A cysteine in a short stretch of helix is the landmark of this site. It belongs to a bacterial thioredoxin-dependent peroxiredoxin, an enzyme that uses cysteine chemistry to reduce peroxides.

The target sequence: MNPLKAGDIAPKFSLPDQDGEQVNLTDFQGQRVLVYFYPKAMTPGCTVQACGLRDNMDELKKAGVEVLGISTDKPEKLSRFAEKELLNFTLLSDEDHQVCEQFGVWGEKTFMGKTYDGIHRISFLIDADGKWNMSLTTSKPATTTTWC

The starting design, an 86-residue minibinder: DQKEMEEMARYLYAYVKQTKNDPNTEQELLNDIEDFVETVFSRKMKELLVLAIGLALRMAEKDGEKGVARMIRRAYLLAKEVLKNQ

Structure prediction before any mutation:
């Protein structure tokens, strides 16, 4: 696994959101974009992360930051997640993990000495410079909510 | 498998004990459990997970590691909850 780093150019992607509408990275030209990856909607850890972002959206918008959350869940599950937790930002469905692979966040994980493939919890801040440069990469959920 | 369960338990206990002063340890542990249960397809391995966490909890309690035991107990309860939703 080789995650993209600060200074790298973000892959342009097009993914369906929780309502089934295609969302392109290029829809956010002129805005900074926080793209965060999480393994599975409606699980406690992913819920805490999403709710933290929800609670800080006013600050993020004041800083000119849009939020996109990406997982391998189907749009229907993302819709239930957003409704249940009153999420106020866009969730994107990467069912075949191709965008996850482009960002280098799909790969081998180890837990209790056992290995499996999955999403590594990594977030990226993409600059508003028209070239889609990444200015920050972090693997810590608390760091994600303190960017503002 | 008893030997595999014991190895998993020692791994978990050592990890939590070594990182007990990191404020992120508990949340990262809970995230890892969710990832494992939702990604790994083997029912035998999921059942071993629950047994191994339970053993690690008993190890922490025996050693008097109260903070470690608290974190592992929460992990144990989460693992059981997530597995029941399978």

The cysteine, C46, follows the target's T43, P44 and G45, with P39, K40 and R121 in nearby loops. A second patch runs through two target strands and their connecting loop, presenting K109, F111, M112, K114 and Y116. All structures here are modeled, and every statement about binding is a prediction drawn from those models, not a measurement. Each variant is built on the best design so far, the baseline, and compared with it.

What does I33T do in the binder's second helix? Predicted binding is improved, and this variant becomes the baseline. The smaller threonine touches the target's F111 just as isoleucine does. Elsewhere, binder L12 reaches F111, and binder E34 gains a hydrogen bond to the backbone of target C46 and a salt bridge with R121, while binder D35 leaves target Y116. The benefit may come from this resettling.

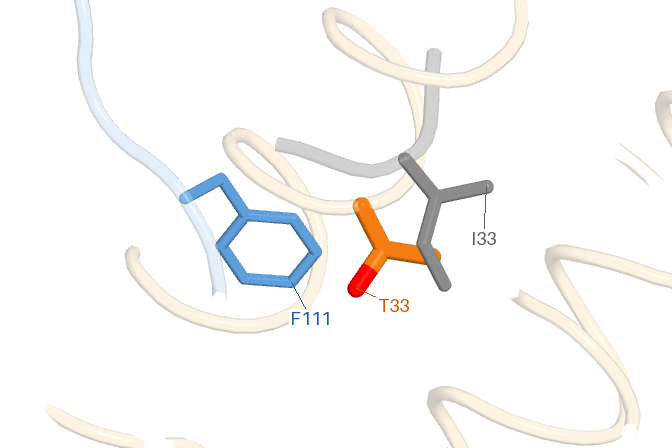
I33T beside target F111, with the old side chain in gray, the new one in orange and the target in blue. In every panel, a dashed line is a polar contact in that particular model; the discussion ignores those that don't recur across predictions.

How does E38A fare on the same helix? It ranks higher and is carried forward. Glutamate lies against the target's K40 and T43 and forms a salt bridge with the lysine. Alanine stays against K40 and hydrogen bonds to it through its own backbone, while binder E34 gains contact with target G45. A close fit seems to be worth more here than the charge pair.

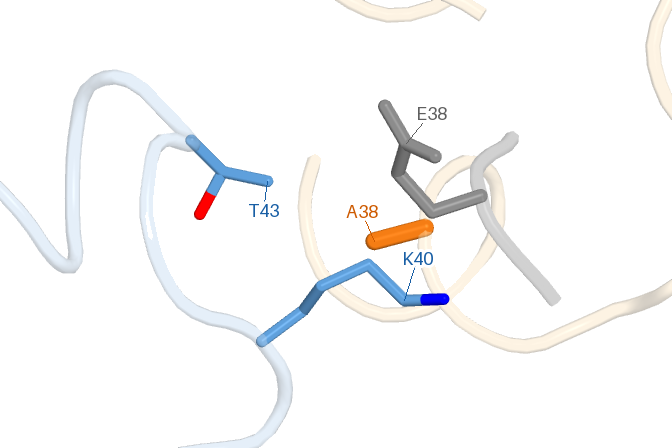
E38A with target K40 and T43.

What happens with D35L? Predicted binding is much weaker, so D35 stays. The aspartate rests on target P39 and forms salt bridges with K109 and R121. Leucine instead touches the target's K40 and Y116, and several other contacts slip, including those of binder L12 and T33 with target F111. A hydrocarbon side chain probably leaves the positive charges without a suitable partner.

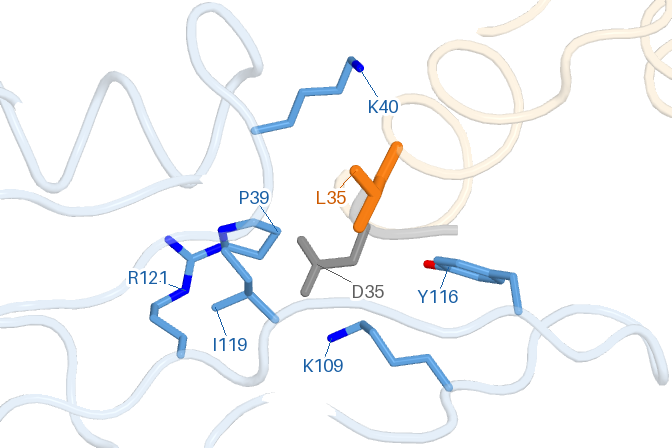
D35L among target P39, K40, K109, Y116 and R121.

And T39Y, at the end of the second helix? The variant ranks lower and is set aside. Threonine touches target Y116, whereas tyrosine also reaches P39, W106, G118 and I119 and hydrogen bonds to the backbones of P39 and I119. These richer contacts do not explain the drop.

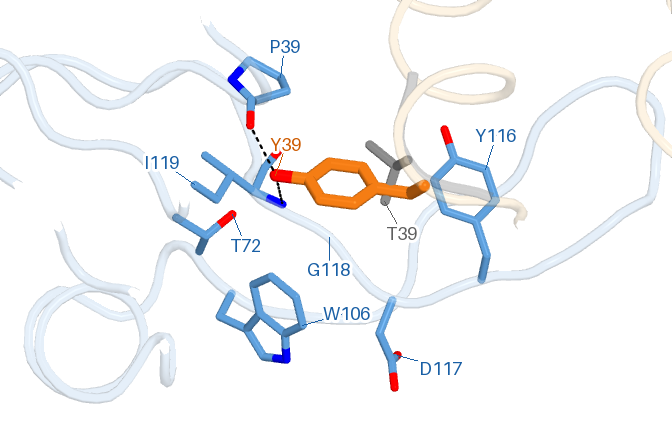
T39Y with target P39, W106, Y116, G118 and I119.

Where does L29Y+I53M+L78K rank? Far lower than the baseline, which stands. Tyrosine keeps position 29 against target F111, and methionine at 53 adds F111 to its contact with target M112. In the fourth helix, lysine only grazes target P44, where leucine sits snugly. Losing that nonpolar fit could be costly, but the three changes cannot be separated.

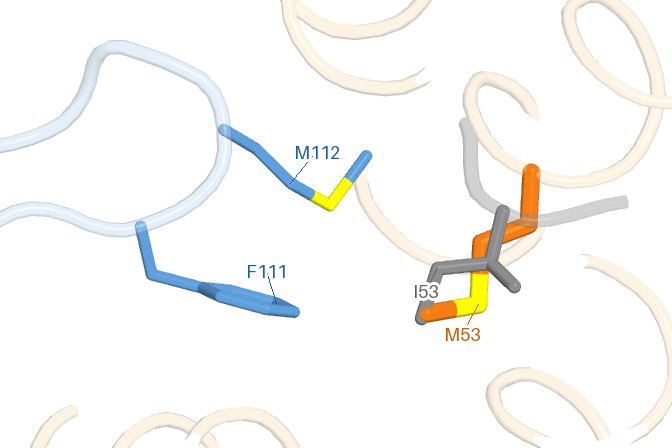
I53M beside target F111 and M112.

Does A38S make a difference? Predicted binding is essentially unchanged, and alanine is retained. Serine still lies against target K40 but lacks the backbone hydrogen bond. This suggests that a small side chain matters more at position 38 than that particular bond.

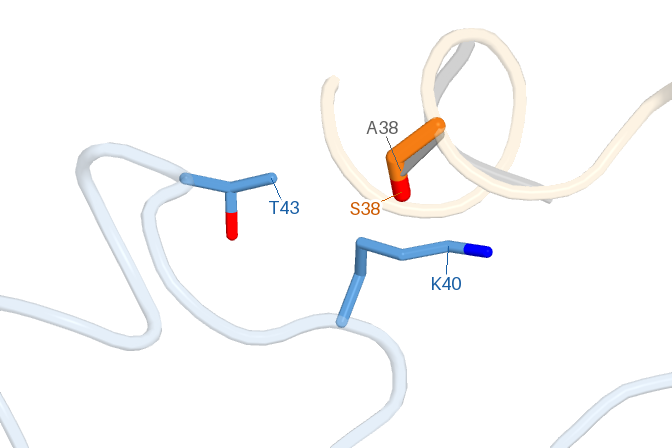
A38S with target K40 and T43.

What about L78P? It is predicted to impair binding severely and is dropped. Proline fails to hold leucine's contact with target P44, and farther away, binder L12 and I53 lose target F111 and M112, respectively. Proline cannot donate a backbone hydrogen bond, so a disturbed fourth helix may add to the cost.

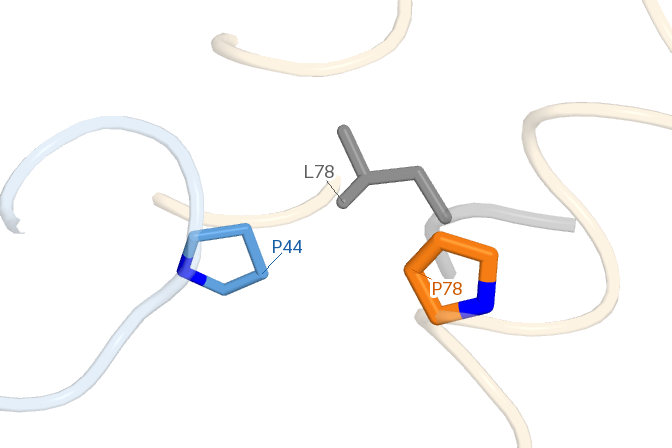
L78P with target P44.

How does Y11N+L12M+L49G compare? Predicted binding is stronger, and all three changes enter the baseline. In the first helix, asparagine gives up tyrosine's contact with target G113, stays against M112 and hydrogen bonds to its backbone. Methionine at 12 keeps leucine's partners, target F111 and M112. In the third helix, glycine gives up F111 and only brushes M112. The group may fit around the target's loop more comfortably, though no single change can take the credit.

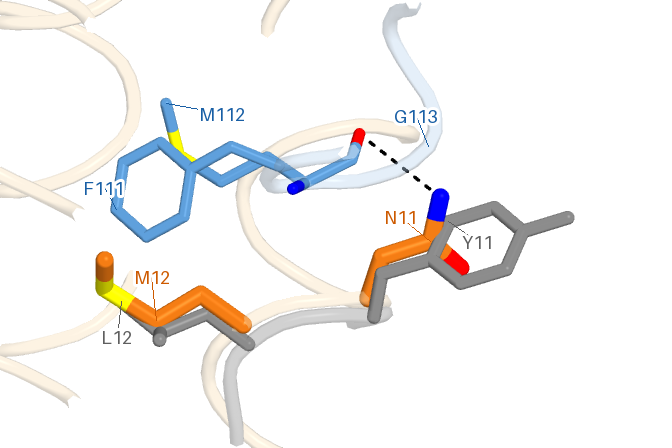
Y11N+L12M with target F111, M112 and G113.

What comes of L29H+E34K+L78I? Predicted binding is sharply reduced, and none of the changes is kept. Binder E34 hydrogen bonds to target T43 and the backbones of G45 and C46, and pairs with R121. Lysine retains only a faint touch on C46. Position 29 also loses target F111, and position 78 loses P44. Charge reversal beside an arginine is a plausible cause, but the other losses may contribute.

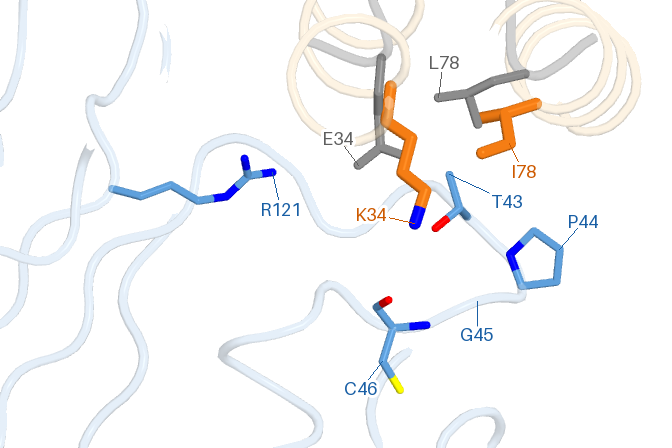
E34K+L78I with target T43, P44, G45, C46 and R121.

How does N24Q+M45I+I53F turn out? It ranks lower, leaving the baseline in place. Position 24 loses a glancing contact with target K140, and position 45 no longer rests against K114. Phenylalanine at 53 reaches target F111 as well as M112. That extra contact brings no net gain, although which change does the harm is unclear.

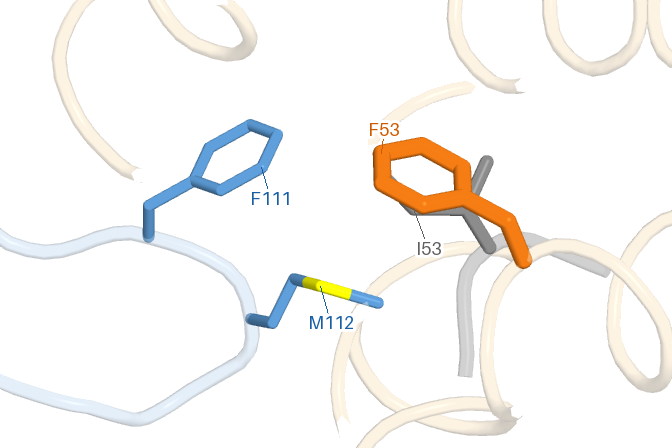
I53F beside target F111 and M112.

What does F41P do in the loop after the second helix? It is predicted to improve binding and joins the baseline. Phenylalanine has no lasting contact with the target, and proline only skims Y116. Binder T39 shifts from target Y116 to K40, and binder N11 loses its hydrogen bond to target M112. The contacts offer no clear explanation, though proline may hold the loop in a useful shape.

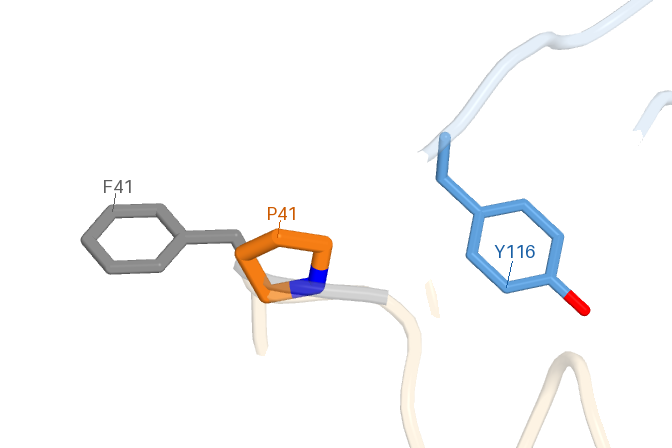
F41P near target Y116.

What follows from M45E in the third helix? Predicted binding is weaker, so methionine remains. By now M45 makes only light contact with target K114, and glutamate forms no steady contact at all, despite its complementary charge. Binder T39 returns from target K40 to Y116, and binder N11 regains its hydrogen bond. Putting an acid near a lysine does not ensure a salt bridge.

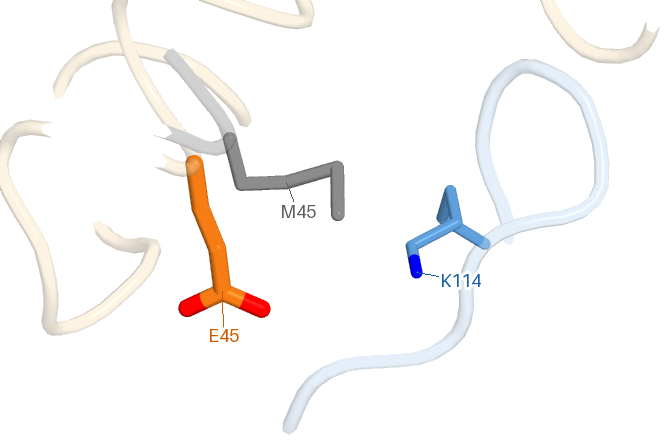
M45E with target K114.

How is N31R received? It ranks about level with the baseline and is not adopted. Asparagine and arginine both lie against target R121. Binder N11 recovers its hydrogen bond to target M112, while binder K46 comes close to the similarly charged target K40. Position 31 appears to have some latitude in size and charge.

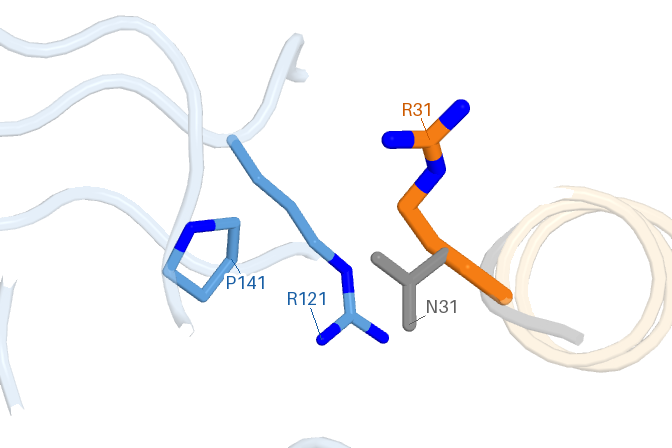
N31R with target R121 and P141.

What is the effect of M8A in the first helix? Predicted binding is reduced, and M8 stays. Methionine spans the target's M112 and K114, but alanine reaches only M112. Binder A52 and I53 pick up contacts on this patch, while binder L29 loses target F111 and binder F36 loses target M112. The longer side chain probably fills space that alanine cannot.

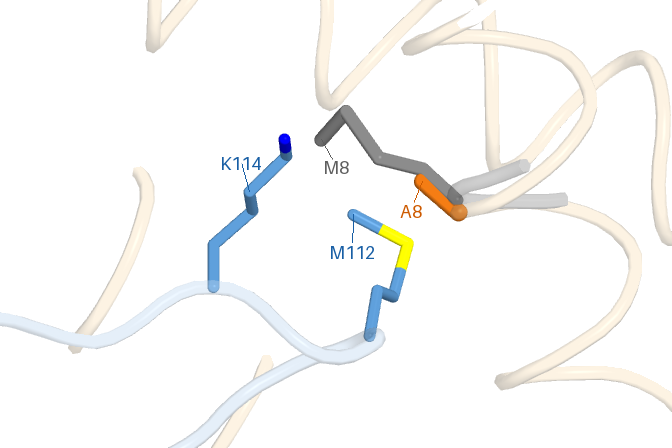
M8A beside target M112 and K114.

Where does E4Y+M8V+F36I land? It ranks far lower and is discarded. Tyrosine trades E4's salt bridge with target K114 for contacts with M112 and G113, and valine also loses K114. Isoleucine keeps target F111 but gives up M112 and Y116, including a backbone hydrogen bond to the latter. The whole binder shifts, bringing positions 8, 12 and 36 against target W147, which suggests that the original residues together help fix its placement.

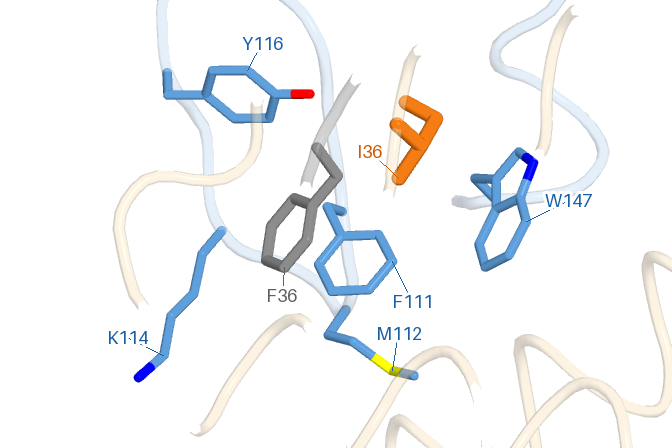
F36I with target F111, M112, K114, Y116 and W147.

What about L29P+F36M+I53L? This variant ranks far below the baseline and goes no further. The original residues all touch target F111, M112 or both. After the changes, the binder cannot be placed reliably on the target, so there are no new contacts to interpret. Proline within the second helix is a reasonable suspect, but an unproven one.

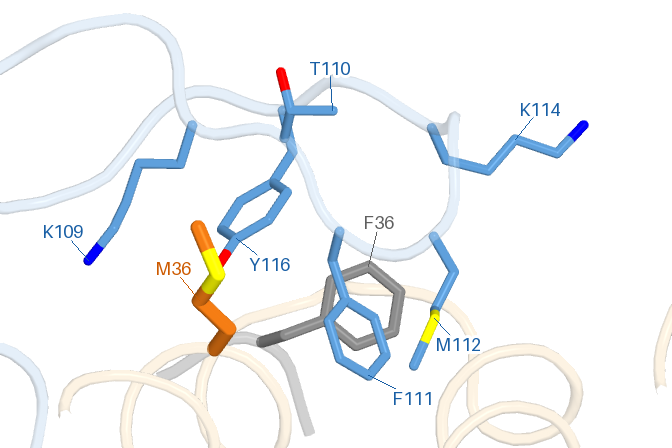
F36M with target F111, M112, K114 and Y116.

How does E34L fare alone? Predicted binding is far weaker, and glutamate is retained. Leucine still touches target T43 and G45, but its side chain can supply neither the hydrogen bonds around C46 nor the salt bridge with R121. Binder A38, T39 and Q86 also lose interactions with target K40. This single change points to a pocket suited to a carboxylate, with backbone amides, a hydroxyl and a positive charge to receive it.

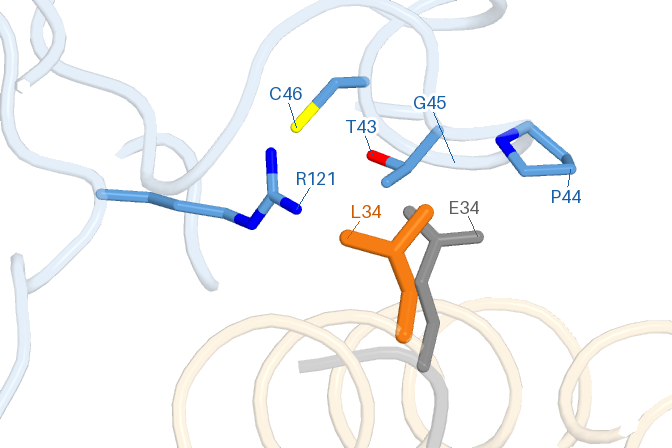
E34L with target T43, P44, G45, C46 and R121.

What does N11Y+F36L+M45D bring? A large reduction in predicted binding, so the baseline holds. Tyrosine adds target G113 to the contact with M112, and aspartate forms a salt bridge with K114. Leucine keeps target F111 and Y116 but exchanges M112 for K114, and binder T33 loses F111. The missing aromatic ring at 36 may matter, as may an acid at 45, given the result for M45E.

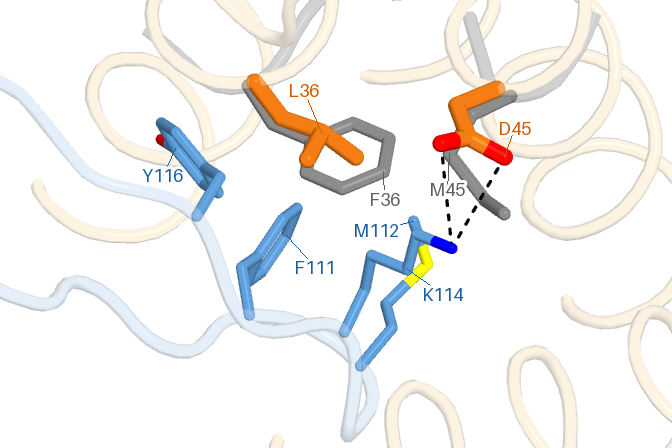
F36L+M45D with target F111, M112, K114 and Y116.

And what happens with D35R? It is predicted to impair binding greatly and is not kept. Arginine stays against target P39, reaches Y116 and G118, and hydrogen bonds to the backbones of G118 and I119. However, it gives up aspartate's salt bridges and puts a positive charge beside target K109. As with D35L, new contacts apparently cannot replace the negative charge.

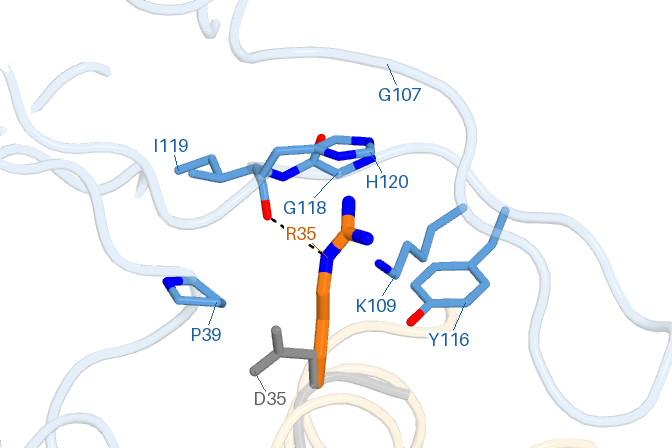
D35R among target P39, K109, Y116, G118 and I119.

The best design overall is Y11N+L12M+I33T+E38A+F41P+L49G. Its predicted binding is far stronger than that of the start, and its interface is modeled with confidence.

Its sequence: DQKEMEEMARNMYAYVKQTKNDPNTEQELLNDTEDFVATVPSRKMKELGVLAIGLALRMAEKDGEKGVARMIRRAYLLAKEVLKNQ

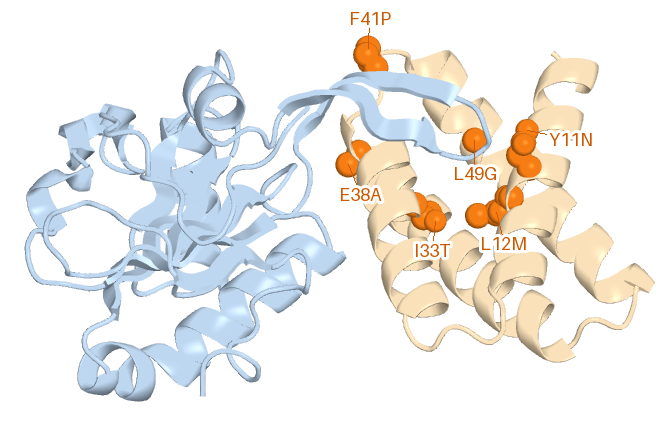
The whole final complex, with the target in pale blue, the binder in pale orange and the side chains that differ from the start as orange spheres.

What does this target want from a binder? Most clearly, the predictions favor two neighboring acids on the second helix. Binder E34 reaches the pocket formed by target T43, G45, C46 and R121, while binder D35 pairs with target K109 and R121. Every variant with a hydrophobic or positive residue at either position ranks far lower.

The predictions also favor a largely nonpolar surface against target F111, M112 and Y116. Binder M8 does better than alanine, and M12, L29, F36 and I53 add to that surface, though the evidence for them, including the aromatic ring at 36, comes only from combined changes. At the edges, the best design keeps binder E4 paired with target K114 and binder L78 against target P44. Elsewhere on the binder, compact residues are favored: threonine at 33, alanine or serine at 38, threonine over tyrosine at 39, and proline in the loop at 41. N11, M12 and G49 are supported as a set.

The models argue against proline within the helices, an acid at binder position 45, and trading well-matched charges for a side chain that merely touches more of the target.